# Fitting a minibinder to phosphoribosyl-AMP cyclohydrolase

A tryptophan sits among alanines on a helix of bacterial phosphoribosyl-AMP cyclohydrolase, an enzyme of histidine biosynthesis. With nonpolar residues from nearby strands, it forms part of the site for a 65-residue minibinder. All structures and binding effects described here are computed predictions, not laboratory measurements.

Target sequence: MKKFTQVAIASLLIGGAVLPAAARQKDIDHSITETEVLVAQKAWCKALVDISAANASGGQEAAKALAEKVIDSAYAYQSGAVLFKPTLAASPQTFRTARDGALAYFVGGNPAFPNDTGFALKGWTKCEIQNSAVLIHRDTASTMGNVMFTGPDGKVTTVDKTWSFVKDDAGKLRIVVHHSSLPYASR

Starting binder: MKEKFETLLELTDDNLTYEEFIEDMAEGVRLMRNFLGEDLVPPLSEEEMEALHKEFFEEYKRRNQ

Structure prediction before any mutation:
């Protein structure tokens, strides 16, 4: 089993993809590729595990600092509402359409959201994605499928998850829809 | 870093040469840095990167034989 350590990415990796300035202009194309979507989903999963690790090593304040950076980079709250309905948000605050509600869901500690205990603080060790479908239309992409979260005891929680992403004028994907629920249990 | 390479390995094309593999991994890292933010993926030395590329190319070959 390979050891996983957070280490620096060398400038060679960035420079290895560096084409002349004209190639950088291709990065602001609004069209989305399936690869971009899949990388974004896996990056989201890795960020969740990293926030859990930050909580274990530096407590809720370290986890919160990391979660703020991830939310500000990966979600579109800077442009308006994000349609976020996470699995563990309890009534009457199930919709987290503003940044503070998303942050509270992931790391807790906000009195305006008293039922939030911090989904990202649960010690997740693994997060995996299985898309049923990926739908791409110009600068918008949506996915529907499962996400499997592995807890510190090795138990796996599976959710149904829909994401939508938009590519902005800077060529950056941002989450604009994030819906998650437990699969319906018929028996 | 190794965890990020492992994640990207699942998305690489089949039957790449070592040079093509390095280019594919570099693009995947660029996409990840763009999504998560550049300060969340700090740099490695040239030696550390070469060791990771070699290690993950052997794993890539094993998975795609």
């Amino acid at each position: 089993m390979k050891k996983f350590t957070q280490v620096a990415i060398a400038s060679l990796l960035i420079g290895g993809a560096v084409l002349p300035a004209a190639a950088r202009q291709k990065d602001i194309d609004h069209s989305i590729t399936e690869t971009e979507v899949l990388v974004a989903q896996k990056a989201w999963c890795k960020a969740l595990v990293d926030i859990s690790a930050a909580n274990a090593s530096g407590g809720q304040e370290a986890a919160k600092a990391l979660a703020e950076k991830v939310i500000d980079s990966a979600y579109a709250y800077q442009s308006g509402a994000v349609l976020f309905k996470p699995t563990l948000a309890a009534s009457p605050q199930t919709f987290r359409t503003a940044r503070d509600g998303a942050l509270a869901y992931f790391v807790g500690g906000n009195p305006a959201f008293p039922n939030d205990t911090g989904f990202a603080l649960k010690g997740w060790t693994k997060c995996e994605i299985q898309n049923s479908a990926v739908l791409i239309h110009r600068d918008t992409a949506s996915t529907m499928g499962n996400v499997m979260f592995t807890g510190p005891d090795g138990k796996v929680t599976t959710v149904d998850k829909t994401w939508s992403f938009v590519k902005d004028d800077a060529g950056k994907l941002r989450i604009v829809v994030h819906h998650s629920s437990l699969p319906y249990a018929s028996r | 870093m190794k965890e990020k390479f492992e994640t990207l390995l699942e998305l690489t094309d089949d039957n790449l040469t070592y040079e093509e593999f390095i280019e594919d991994m570099a693009e995947g890292v660029r996409l990840m840095r763009n999504f998560l933010g550049e300060d969340l993926v700090p740099p490695l030395s040239e030696e550390e990167m070469e060791a990771l590329h070699k290690e993950f190319f052997e794993e890539y070959k094993r998975r795609n034989q």

That tryptophan is the target's W44, and it meets F35 on the binder's second helix. The binder's first helix runs past target residues V39, K42 and K46. Each trial is compared with the baseline, the best design so far.

## The second helix and its neighbours

Will the target be bound less tightly after F35V? Yes, far less tightly, the prediction says. The binder's F35 rests against target residues A40, A43, W44, A74, F165, L173 and I175. Valine is probably too short to span that pocket, and the variant has no reliable modelled placement.

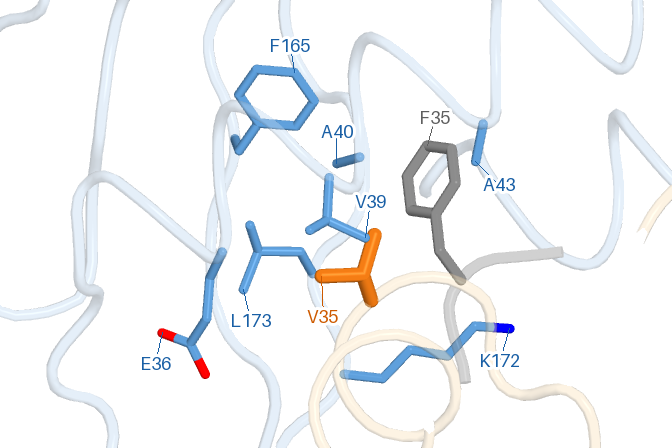
F35V near target A40, A43 and F165, with the old side chain gray, the new one orange and target residues blue. Dashes in these pictures mark polar contacts in a single prediction; the text goes by what most predictions agree on, which may be fewer bonds.

Is E6Y/L36F bad news for binding? Yes, predicted binding suffers. The binder's E6 has no consistent partner, while its L36 touches target A43 and makes a backbone hydrogen bond to target S73. A ring may crowd that spot, but the variant's placement is uncertain and neither change is tested alone.

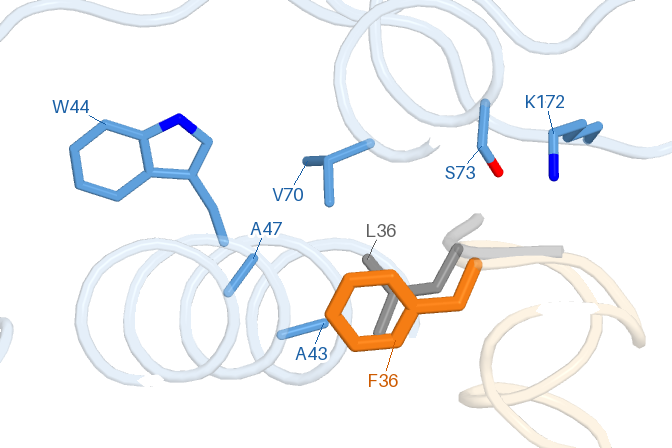
L36F beside target A43, W44 and S73.

Does L31F/D39F enhance affinity, reduce it or leave it alone? It sharply reduces predicted affinity. The binder's L31 lies against target T35, E36 and V39, whereas its loop residue D39 has no lasting contact. That makes position 31 the likelier cause, although no dependable complex emerges to show it.

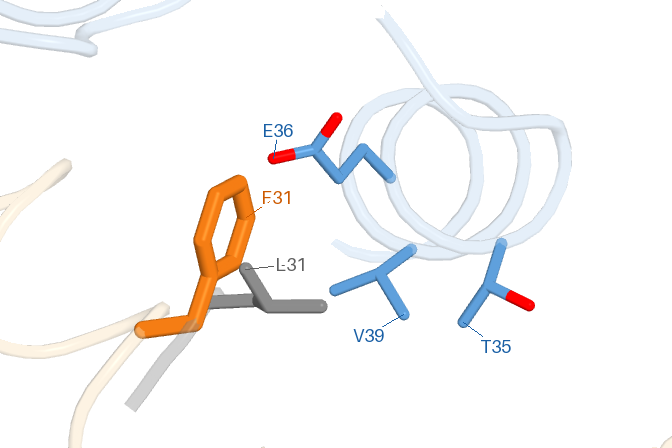
L31F, overlaid on the baseline's pose, with target T35, E36 and V39.

Does the F35S/P42Y variant lose affinity? Yes, it is expected to. Small, polar serine replaces the binder's pocket-filling ring, and tyrosine replaces a loop proline with no regular target contact. Lost nonpolar packing is a plausible explanation, but the binding mode is unclear and the changes cannot be separated.

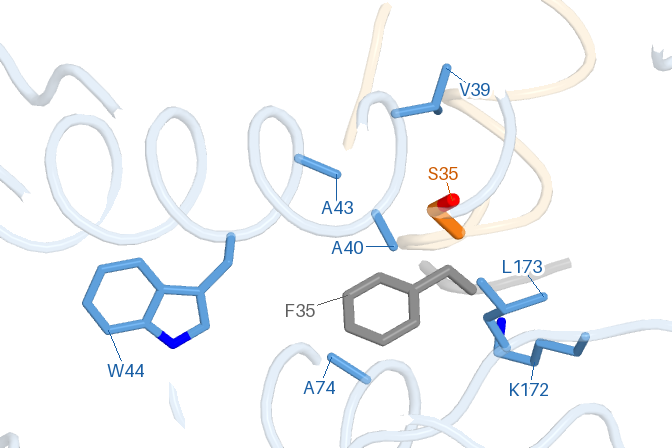
F35S among target A40, W44 and L173.

Will L31F alone loosen the hold on the target? Yes, the modelled hold is far weaker, again without a trustworthy pose. This change therefore does harm without D39F. A rigid ring may be too bulky where leucine meets target T35, E36 and V39.

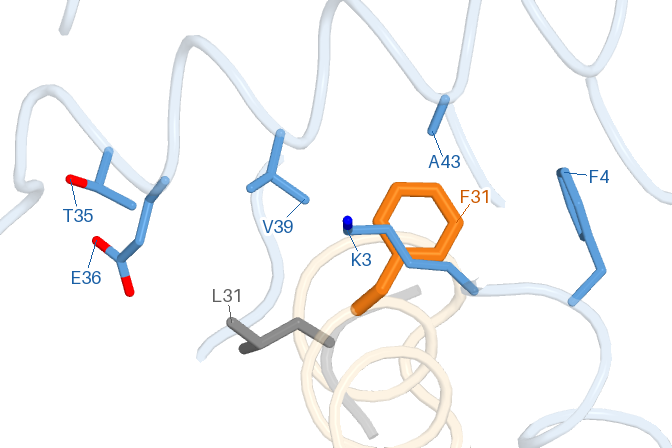
L31F with target T35, E36, V39 and A43.

Is E27R trouble for binding? Yes, computed binding falls. The binder's E27 makes no stable target contact, and the arginine variant cannot be placed with confidence, so contacts do not explain the cost of this charge reversal.

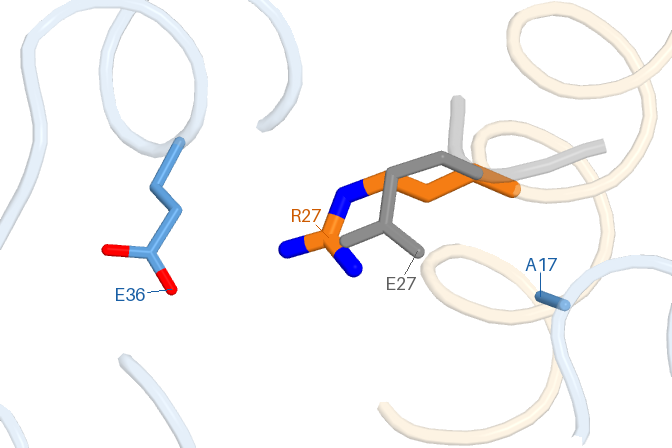
E27R, superimposed on the baseline's pose, with target A17 and E36.

Which way does L31I move affinity? Strongly upward in the prediction, and it becomes the baseline. Isoleucine touches the same target residues as leucine, T35, E36 and V39, but the binder shifts and its N34 gains a hydrogen bond to the backbone of target L173. Isoleucine branches closer to the main chain, which may seat the helix better.

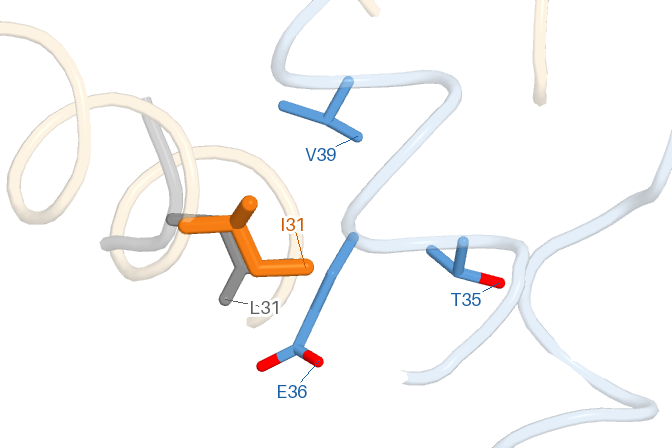
L31I against target T35, E36 and V39.

## Along the first helix and into the pocket

Does adding T12L cost affinity? No, predicted affinity rises greatly, and the change is carried forward. The binder's loop residue T12 touches target F4 in the baseline, while leucine has no steady partner. Elsewhere, binder K4 gains a salt bridge to target D50, and binder E3 moves away from that like charge while losing its bridge to target K46. This rearrangement may help, but the contacts at position 12 do not explain the gain.

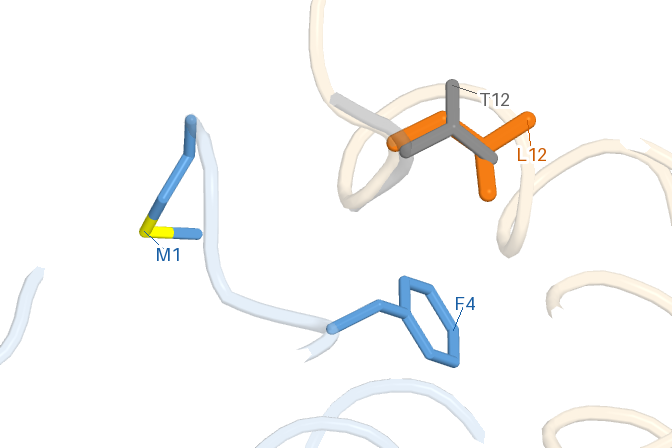
T12L with target M1 and F4.

Will the target be held less tightly after F35L/L36K? Yes, much less tightly by prediction, with no convincing pose. Leucine offers the pocket around target W44 less surface than phenylalanine, and lysine brings a charge to where the binder's L36 meets target A43. Either or both could be responsible.

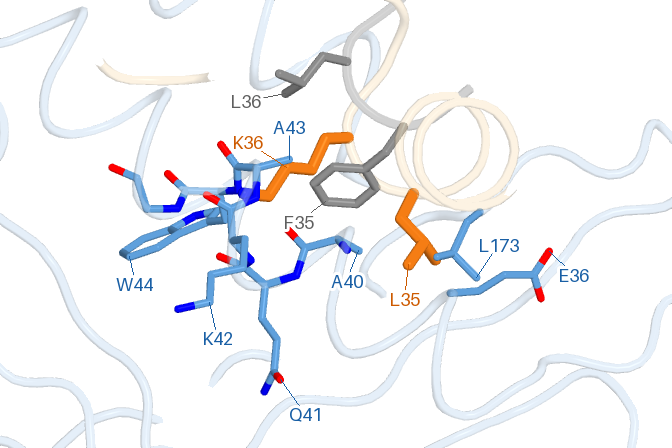
F35L/L36K, overlaid on the baseline's pose, near target A40, A43, W44 and L173.

Is E3D/I22V bad news? No, good news: predicted binding rises, and both changes join the baseline. The binder's E3 only grazes target K46, but the shorter D3 packs against it and forms a salt bridge. D3 also sits near the like charge of target D50, which loses its bridge to binder K4. Position 22 has no persistent target contact before or after, yet its contribution cannot be excluded.

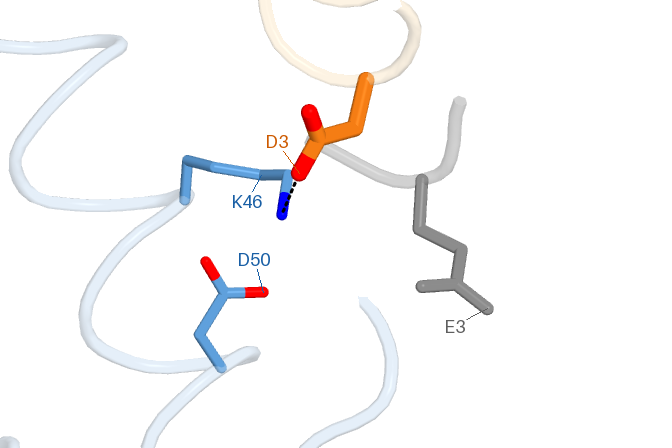
E3D beside target K46 and D50.

## The target's backbone at G171 to L173

Does N34Q enhance, reduce or preserve affinity? It greatly reduces modelled affinity. The binder's N34 hydrogen-bonds to the backbone of target G171 and L173. Glutamine loses both bonds, despite now resting on target K172 and making a backbone bond to target S73. Binder F35 also loses its backbone bond to K172. The extra methylene probably carries the amide out of position.

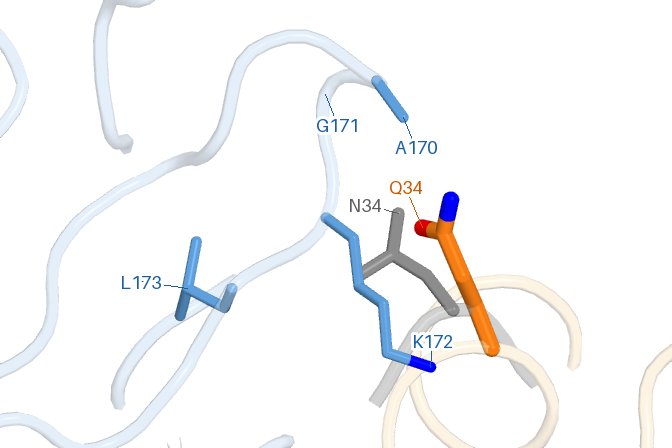
N34Q alongside target G171, K172 and L173.

Does the E23I/N34E variant lose affinity? Yes, computed affinity drops. Binder position 23 has no steady contact either way, while E34 loses the bonds to target G171 and L173. Glutamate is longer than asparagine and lacks its hydrogen-bond donor, which may explain this. Other contacts change too, and a new salt bridge from binder D39 to target K69 does not make up the difference.

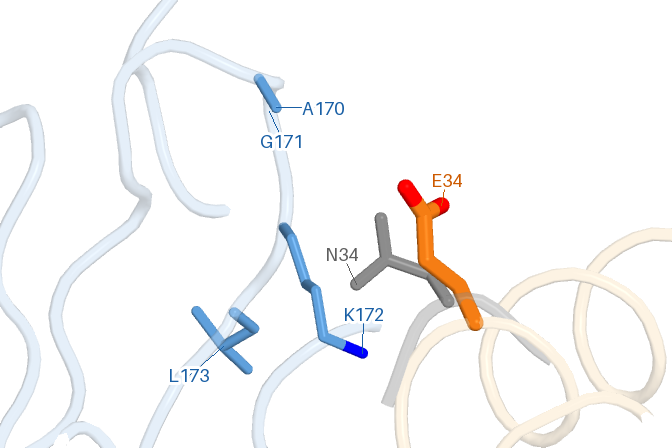
N34E alongside target G171, K172 and L173.

## The target's helix from T35 to W44

Will T7D weaken the grip on the target? Yes, it is predicted to. The binder's T7 leans on target K42, whereas aspartate hardly reaches it. Opposite charges look attractive on paper, but no salt bridge forms between them, and threonine's methyl group may suit the lysine's hydrocarbon stem better.

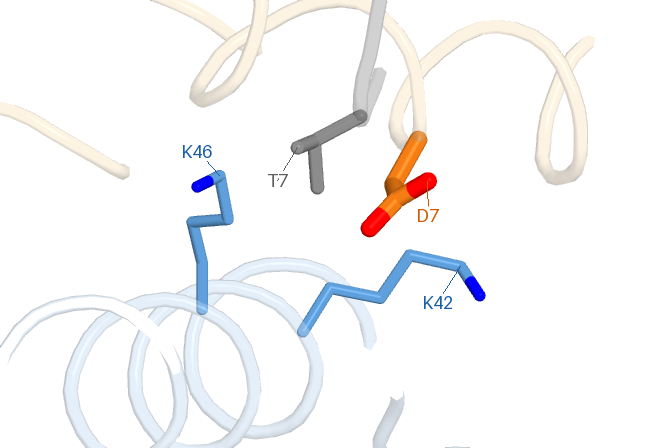
T7D near target K42 and K46.

Is E23V/I31K bad news for binding? Yes, predicted binding suffers badly. Binder position 23 still has no regular partner, and K31 touches the same target trio of T35, E36 and V39, although binder F35 loses its backbone bond to target K172. Partly burying a charge at position 31 may be costly even beside E36, but the pair of changes leaves that unproven.

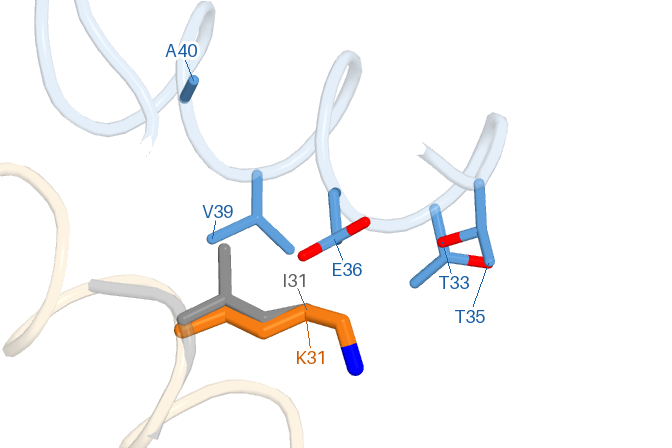
I31K against target T35, E36 and V39.

How should E10D/L11R be classed: helpful, harmful or neutral? Harmful to predicted affinity. The binder's D10 keeps the salt bridge that E10 makes with target K42. Its L11 covers target L38, V39 and K42, while arginine retains only V39. The lost packing seems the likelier cause, though neither change is isolated.

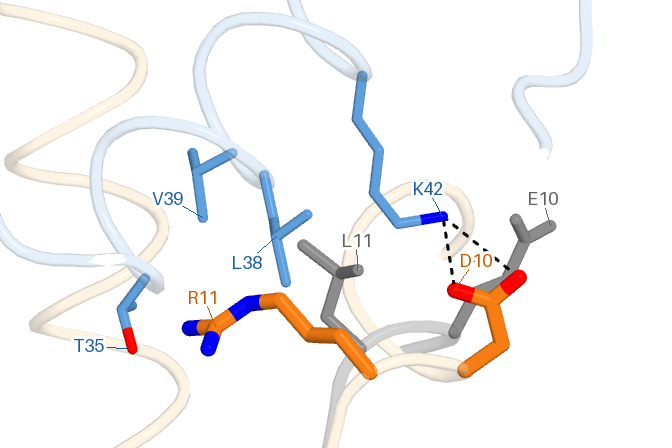
E10D/L11R with target L38, V39 and K42.

Does the F35M variant lose affinity? Yes, the expected loss is large. Methionine still reaches target A40, A43, A74 and I175, but misses W44, F165 and L173. The binder shifts, and its N34 loses the bonds to target G171 and L173. A flexible nonpolar chain apparently cannot stand in for the broad, flat ring.

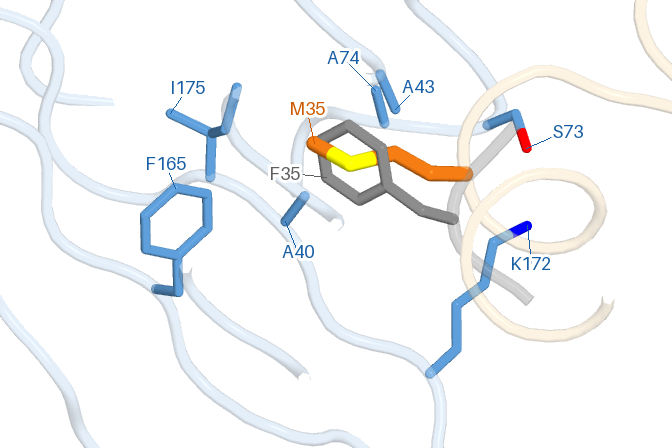
F35M among target A40, A43, F165 and I175.

## What this target wants

The best design overall carries E3D/T12L/I22V/L31I. It is predicted to bind far better than the start, with a confidently modelled interface.

Final binder: MKDKFETLLELLDDNLTYEEFVEDMAEGVRIMRNFLGEDLVPPLSEEEMEALHKEFFEEYKRRNQ

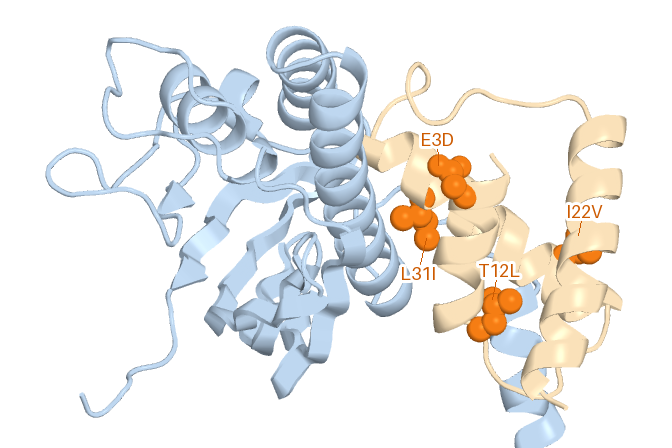
The final complex, with the target pale blue, the binder pale orange and side chains that differ from the start as orange spheres.

The predictions favor an interface built on the binder's second helix. Position 35 wants phenylalanine in the pocket around target W44 and F165. Position 34 wants asparagine's short amide against the target's backbone, and position 31 does best with nonpolar, branched isoleucine. Leucine is worth keeping at 36, though its replacements appear only in paired changes.

On the binder's first helix, the predictions favor T7 and L11 for packing, with acidic residues at 3 and 10 facing target K46 and K42. L12 helps without an evident contact, while the benefit of D3 cannot be separated from that of V22.

The changes to avoid in the binder are smaller or more flexible side chains at 35, longer ones at 34, a phenyl ring at 31, aspartate at 7 and arginine at 27. Positive charges at the packing positions 11, 31 and 36 also look unfavorable for predicted binding, although each comes with a second change.